Designing a minibinder for a cyclic diguanosine monophosphate-binding protein

The target, a cyclic diguanosine monophosphate-binding protein from Shewanella: MDERRKFSRILFDTKATLSGDGMQWETRILDLSLNGALLEAPAAFAPASDSLLLSFTLPDSDVEVQMQALIAHQKPGMIGLTCQHIDVESISHLRRMVELNLGDASLLNRELENFIESHEKGD

The starting binder, 74 residues long: SSSEEEFYDLALEILAIYLKRYRGDPRRALRRFTRFLRRYFGEDLSIEKIREVHRRAIEYLRKNGYDFYDFSFQ

The two are predicted to dock like this:
Amino acid sequence: MDERRKFSRILFDTKATLSGDGMQWETRILDLSLNGALLEAPAAFAPASDSLLLSFTLPDSDVEVQMQALIAHQKPGMIGLTCQHIDVESISHLRRMVELNLGDASLLNRELENFIESHEKGD
Amino acid sequence: SSSEEEFYDLALEILAIYLKRYRGDPRRALRRFTRFLRRYFGEDLSIEKIREVHRRAIEYLRKNGYDFYDFSFQ
Repeated sequence: MDERRKFSRILFDTKATLSGDGMQWETRILDLSLNGALLEAPAAFAPASDSLLLSFTLPDSDVEVQMQALIAHQKPGMIGLTCQHIDVESISHLRRMVELNLGDASLLNRELENFIESHEKGD
Repeated sequence: SSSEEEFYDLALEILAIYLKRYRGDPRRALRRFTRFLRRYFGEDLSIEKIREVHRRAIEYLRKNGYDFYDFSFQ
């Protein structure tokens, strides 16, 4: 795997919380996009459901982003999430953060197209 | 609020993507765009926000030369 080609998206390395069914796990976001997230696998991770709330605070701010997500895959030490639902305030903050980390408007447009495509069905 | 304005800006960017995707069929683009917003944002997308998106979408279509007489956001 060529890590240099993915570097612009790995810049987001921050603490996060997964929660569901009264349980909570602390983790870290390894990679973040409009479509979902790649996380470190939390210690003793045993969710009752594949649907979890991902929460994290933007760097240098009090703004919290919340995303309802589905576990899309698990790899040794990592969990891949797909965005299921996100509120209006959170998506605006997430979009802004992705834009700042990419630094290129054309890359942001491609991320937005992928976001739309992943939530379109059969078109 | 600045967060709300950012949402409307995002909505218009999404609309532009749908118009590009369905270049020959702007009615289908608008229908799919509206469906995407309602499906993805659900309960957070109040009737007031939908109406404001609609007003901004009509203005965007005017600026980009689309015919308005068949467009409806309900």

The site is mostly helical, with the target's hydrophobic Val88, Ile91, Leu112, Phe115 and Ile116 accompanied by the charged Asp87, Arg95 and Glu120. The binder meets it with its first two helices. Below, residues numbered above 74 belong to the target and the rest to the binder.

All structures and binding outcomes here are computed, not measured. Each step is compared with the reference, the best design so far, and its replacements carry forward only if it becomes the new reference.

Step 1. Glu6Asp + Arg32Gln + Phe41His underperforms in silico. The variant cannot be placed reliably, so only the old contacts offer clues. Arg32 in helix 2 forms a salt bridge with target Glu120, and Phe41 rests against Val88 and Ile91, while Glu6 in helix 1 only grazes the site. Losing the charge or making the ring polar could be responsible.

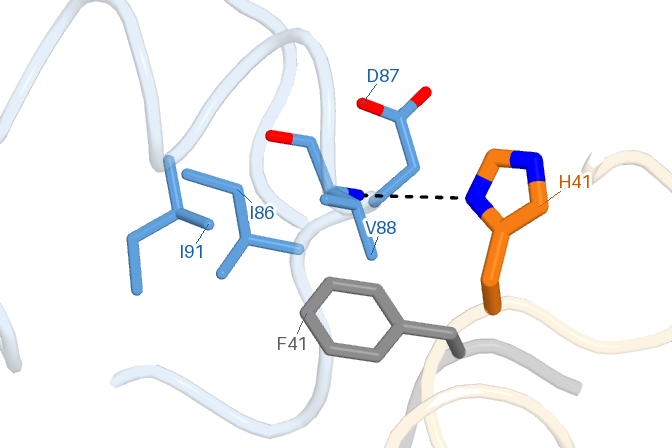
Phe41His beside target Asp87, Val88 and Ile91, with the old side chain gray, the new one orange and target residues blue. In every panel, a dashed line is a polar contact in that particular model; only those that persist from model to model count as bonds in the text.

Step 2. Arg32His + Arg39Trp is predicted to bind more weakly, and its binding mode is uncertain. Mostly neutral histidine is a poor substitute in Arg32's bridge to target Glu120, and tryptophan adds bulk where Arg39 just brushes His85 and His119. Either might hurt.

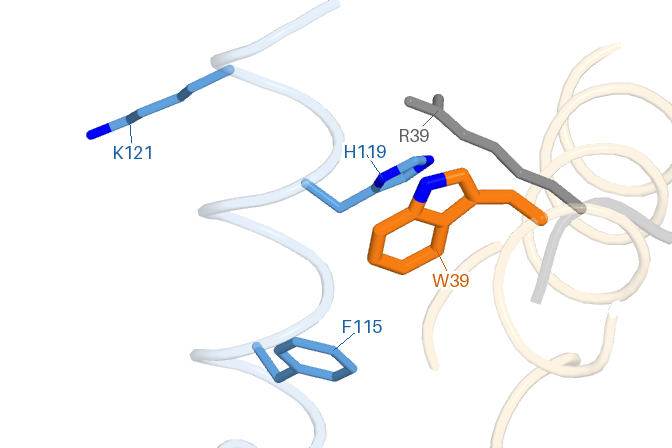
Arg39Trp near target Phe115, His119 and Lys121.

Step 3. Lys49Ile leaves predicted binding about the same. This helix 3 lysine hardly reaches target Val88, and isoleucine makes no lasting contact. Binder Ser3 picks up a contact with Glu89, without evident benefit.

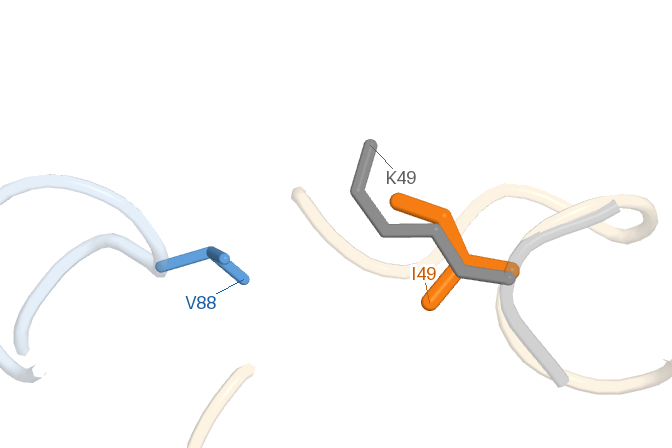
Lys49Ile with target Val88.

Step 4. Phe36Tyr underperforms badly in silico. Phe36 sits in helix 2 against target Phe115, Ile116 and His119. Tyrosine adds only a hydroxyl, yet no dependable complex emerges, suggesting that this spot lacks either the room or a hydrogen-bond partner for it.

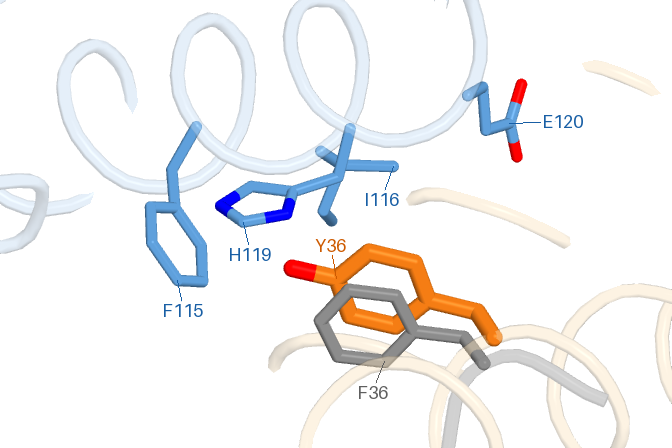
Phe36Tyr among target Phe115, Ile116, His119 and Glu120.

Step 5. With Arg21Asn, the prediction is essentially unchanged. Neither side chain engages the target consistently from this helix 1 position, so there seems little to lose or gain.

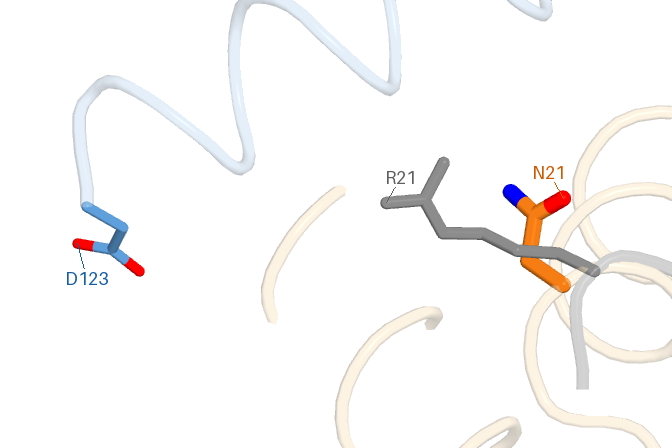
Arg21Asn with target Asp123.

Step 6. Phe41Trp is predicted to bind far more tightly and becomes the reference. Tryptophan keeps the contacts with target Val88 and Ile91, extends to Asp87 and Phe115, and hydrogen-bonds to the backbone of Ile86. A broader ring carrying its own NH donor probably explains the gain. Binder Tyr40 also trades its packing against Cys83 and Ile86 for a hydrogen bond to the Ile86 backbone, while target Glu120 gains a contact with Phe36 and a salt bridge with Arg21.

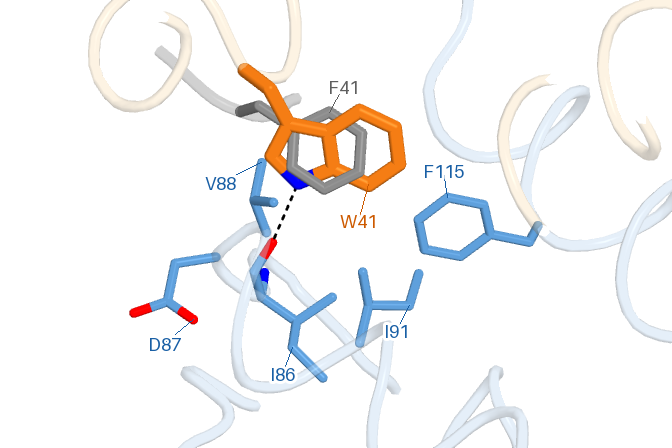
Phe41Trp with target Ile86, Asp87, Val88, Ile91 and Phe115.

Step 7. Ser3Pro comes out level with the reference in silico. Its contact, at the start of helix 1, moves from target Glu89 to His93, and binder Glu6 gains a salt bridge with Arg95. The rearrangement brings no clear advantage.

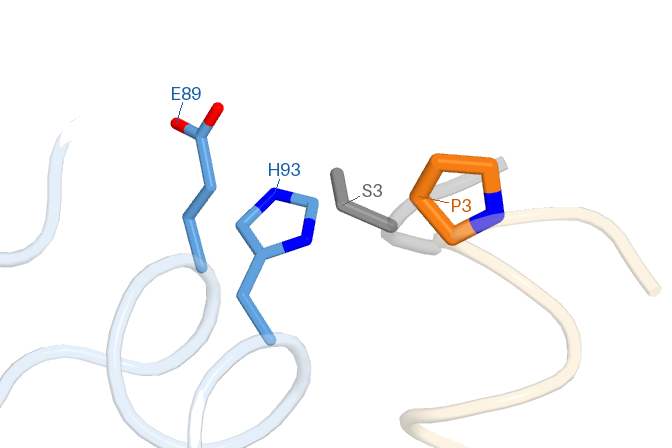
Ser3Pro near target Glu89 and His93.

Step 8. Arg21Asn, now made alongside Trp41, is predicted to bind more weakly. Since step 6, Arg21 has paired with target Glu120, and the short, neutral asparagine loses that link. This likely explains why a replacement that is harmless in step 5 has a cost here.

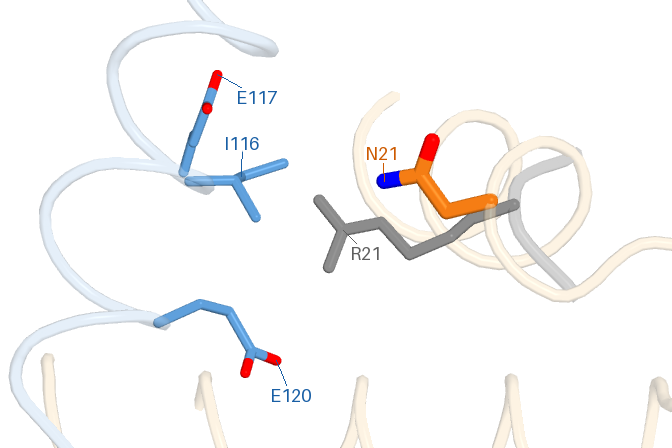
Arg21Asn near target Ile116, Glu117 and Glu120.

Step 9. Glu13Tyr + Ile14Leu + Arg35Trp underperforms by a wide margin in silico, with no trustworthy placement. In helix 1, a bulky ring replaces Glu13's salt bridge to target Arg95, and the side chain touching Ile116 changes shape. Arg35 has no stable contact to lose, though tryptophan might crowd its surroundings. These effects cannot be separated.

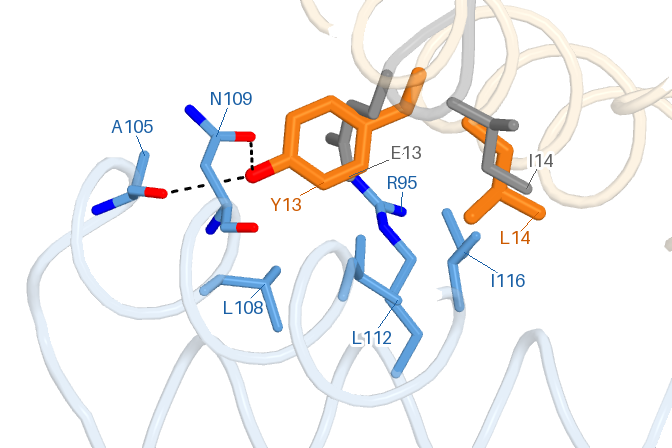
Glu13Tyr + Ile14Leu with target Arg95, Leu112 and Ile116.

Step 10. Tyr40Asn + Asp44Glu outperforms the reference in silico, and both are kept. Tyr40 lies against target His85, Phe115 and His119 and bonds to the Ile86 backbone, whereas Asn40 hydrogen-bonds to the backbone of His119. Glu44 preserves aspartate's hydrogen bond to the Val88 backbone and adds contact with Asp87, despite their like charges. The smaller residue at 40 or the longer reach at 44 may help helix 2 settle.

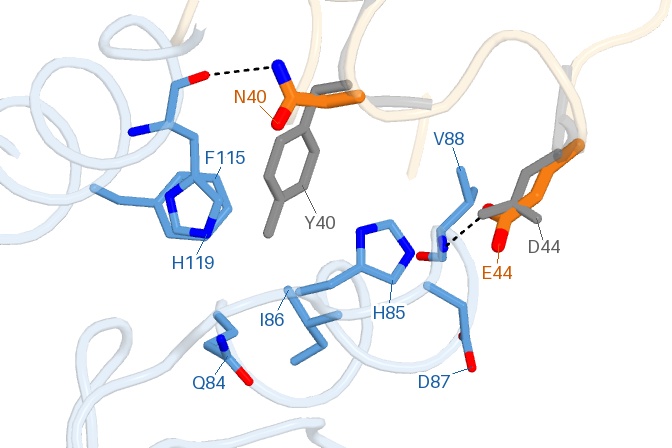
Tyr40Asn + Asp44Glu with target His85, Ile86, Asp87, Val88 and His119.

Step 11. Glu13Ser + Phe68Thr gives tighter predicted binding and carries forward. Serine replaces the salt bridge to target Arg95 with a hydrogen bond and gives up contact with Leu112, but it also removes a negative charge near Glu99, possibly easing repulsion. Binder Glu6 gains contact with Ser92. Loop position 68 has no persistent target contact either way, though an indirect contribution is possible.

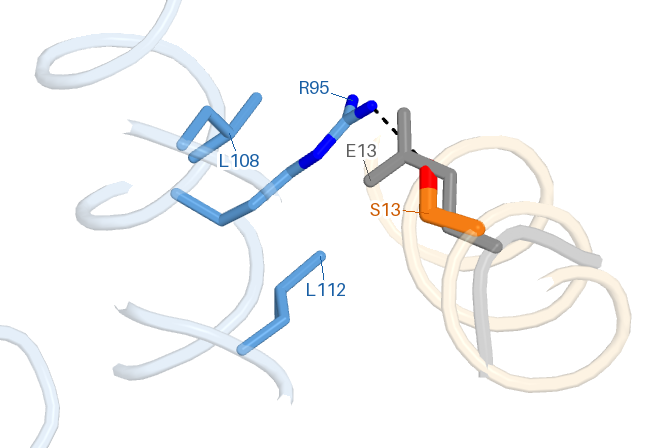
Glu13Ser beside target Arg95, Leu108 and Leu112.

Step 12. Arg32Asn + Asn40Val + Trp41Tyr is predicted to bind more weakly. Tyr41 retains the bond to the target's Ile86 backbone and reaches His85, but loses Ile91. Val40 touches His119 without asparagine's hydrogen bond. Either loss could matter, while position 32 is disengaged both before and after.

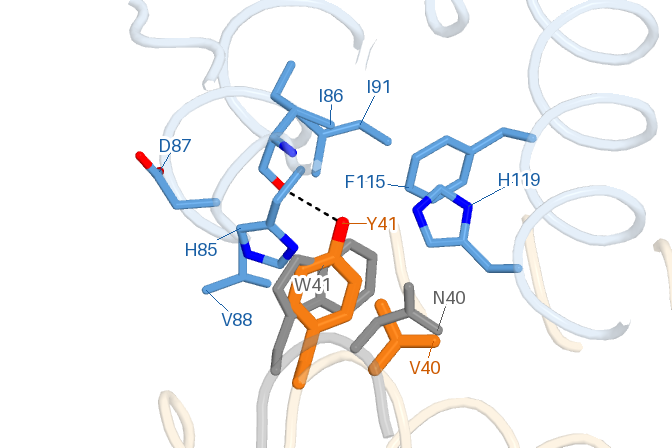
Asn40Val + Trp41Tyr with target His85, Ile86, Ile91 and His119.

Step 13. For Leu10Gln + Arg32Lys + Arg39Asn, predicted binding is much weaker. Gln10 in helix 1 hydrogen-bonds to target Arg95 but lacks leucine's contact with Ile91, and binder Glu6 loses Ser92. Lys32 takes over Arg39's salt bridge to Asp123 as Asn39 moves against Lys121. With that bridge replaced, the lost hydrophobic contact is a plausible, though unisolated, cause.

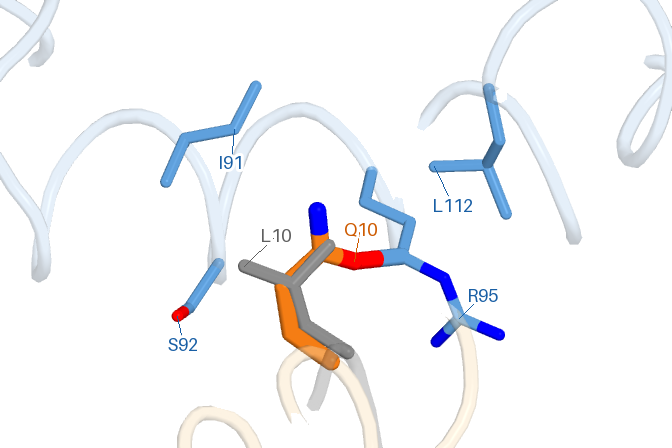
Leu10Gln among target Ile91, Ser92, Arg95 and Leu112.

Step 14. Ile14Asn underperforms severely in silico and leaves the binder's position unresolved. Ile14 meets target Ile116, a hydrocarbon side chain that offers an amide no hydrogen bonds. The position appears to need a nonpolar residue.

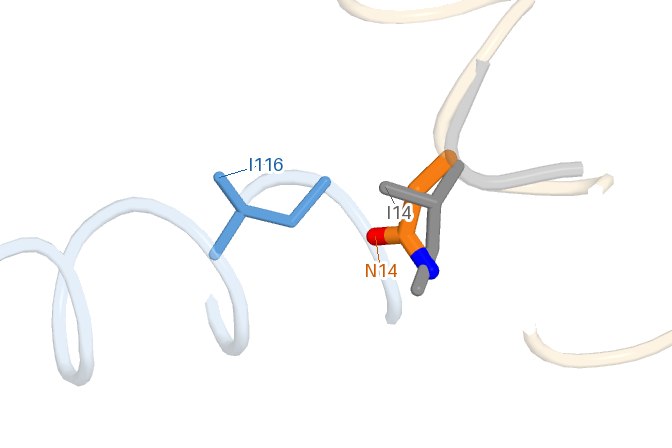
Ile14Asn overlaid on the reference pose beside target Ile116.

Step 15. Leu10Asn + Arg21Pro + Asn40Leu is predicted to bind far more weakly. There is no reliable complex to inspect, but each change carries a risk. Asn10 puts a polar group where leucine meets target Ile91, Pro21 removes the Glu120 bridge and may distort helix 1, and the Leu40 side chain cannot hydrogen-bond to the His119 backbone.

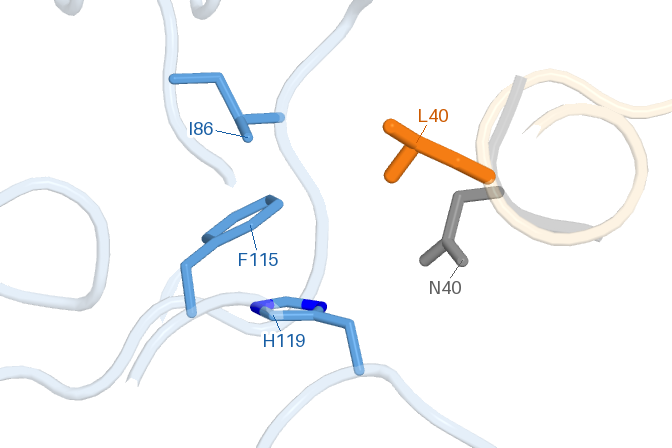
Asn40Leu overlaid on the reference pose near target Ile86, Phe115 and His119.

Step 16. Arg32Tyr + Glu44Tyr strongly underperforms in silico. Tyr44 still touches target Val88 but loses glutamate's hydrogen bond to that backbone and its contact with Asp87. Binder Leu45 also leaves Val88, and Glu6 leaves Ser92 and Arg96. Glu44 may therefore help seat the binder, although Tyr32, which finds no lasting partner, could act indirectly.

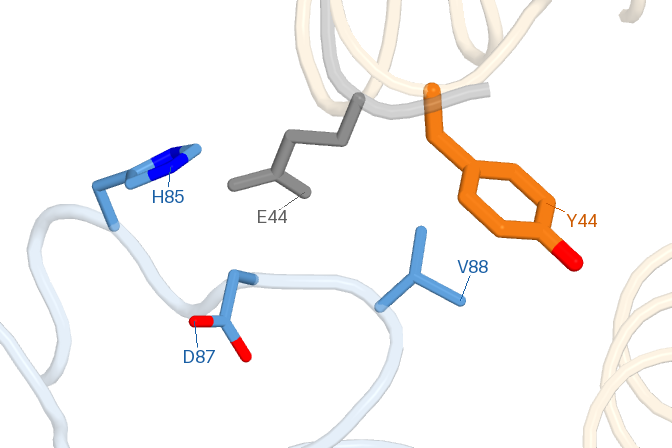
Glu44Tyr beside target His85, Asp87 and Val88.

Step 17. Glu6Asp + Ile14Leu + Arg39Gln outperforms the reference in silico and takes its place. Asp6 keeps the contacts with target Ser92, His93 and Arg96 and adds a salt bridge to Arg96. Binder Asp9 now pairs with that arginine too, and Leu10 reaches Ser92. Leu14 maintains contact with Ile116, so leucine alone is unlikely to explain step 9. Gln39 exchanges the Asp123 bridge for a hydrogen bond to the Lys121 backbone. The pairing around Arg96 may contribute, but the gain belongs to the set.

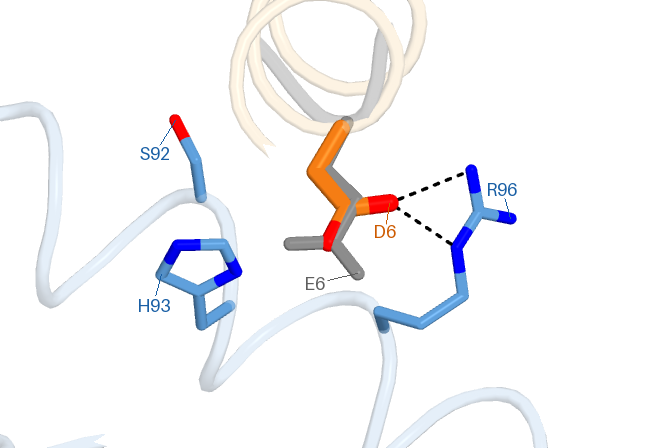
Glu6Asp with target Ser92, His93 and Arg96.

Step 18. Arg35Ser makes no appreciable difference in silico, so arginine stays. Serine loses a hydrogen bond to the target's Gly122 backbone and a contact with Asp123. The contacts alone do not explain the tie, though the target's chain end may be too mobile to offer much.

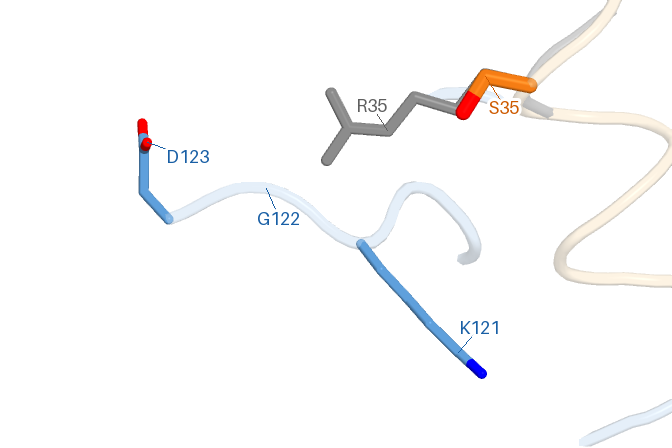
Arg35Ser near target Lys121, Gly122 and Asp123.

The best design overall comes from step 17: SSSEEDFYDLALSLLAIYLKRYRGDPRRALRRFTRFLRQNWGEELSIEKIREVHRRAIEYLRKNGYDTYDFSFQ

It carries Glu6Asp + Glu13Ser + Ile14Leu + Arg39Gln + Tyr40Asn + Phe41Trp + Asp44Glu + Phe68Thr. Its interface is confidently modelled, and it is predicted to bind far more tightly than the start.

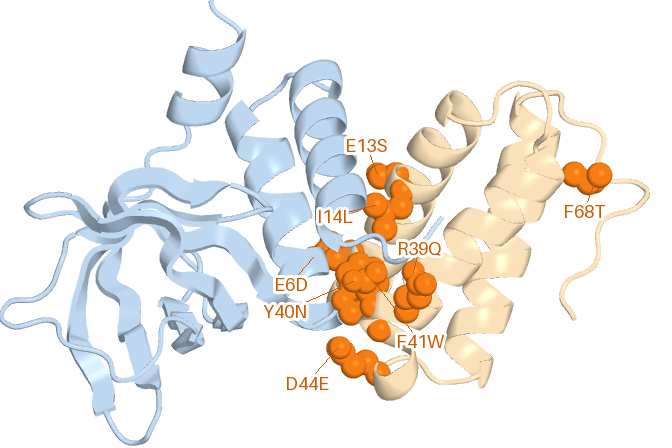
The final complex, with the target pale blue, the binder pale orange and side chains that differ from the start as orange spheres.

For this target, the predictions favor a hydrophobic center. Binder Trp41 covers target Val88, Ile91 and Phe115 while bonding to the Ile86 backbone, Phe36 meets Phe115 and Ile116, and leucine or isoleucine at 14 touches Ile116. Leu10 against Ile91 also looks important, although it changes only in combinations.

Around that center, they favor polar partners, most clearly Arg21 for target Glu120 once Trp41 is present. Combined replacements also support Asp6 near Arg96, Ser13 near Arg95, and Asn40 and Glu44 bonding to the target backbone. Positions 3, 35 and 49 seem indifferent to the replacements tried. The predictions argue most directly against a hydroxyl on Phe36 or a polar residue at 14, and more tentatively against polar residues at 10, smaller rings at 41 and tyrosine at 13 or 44.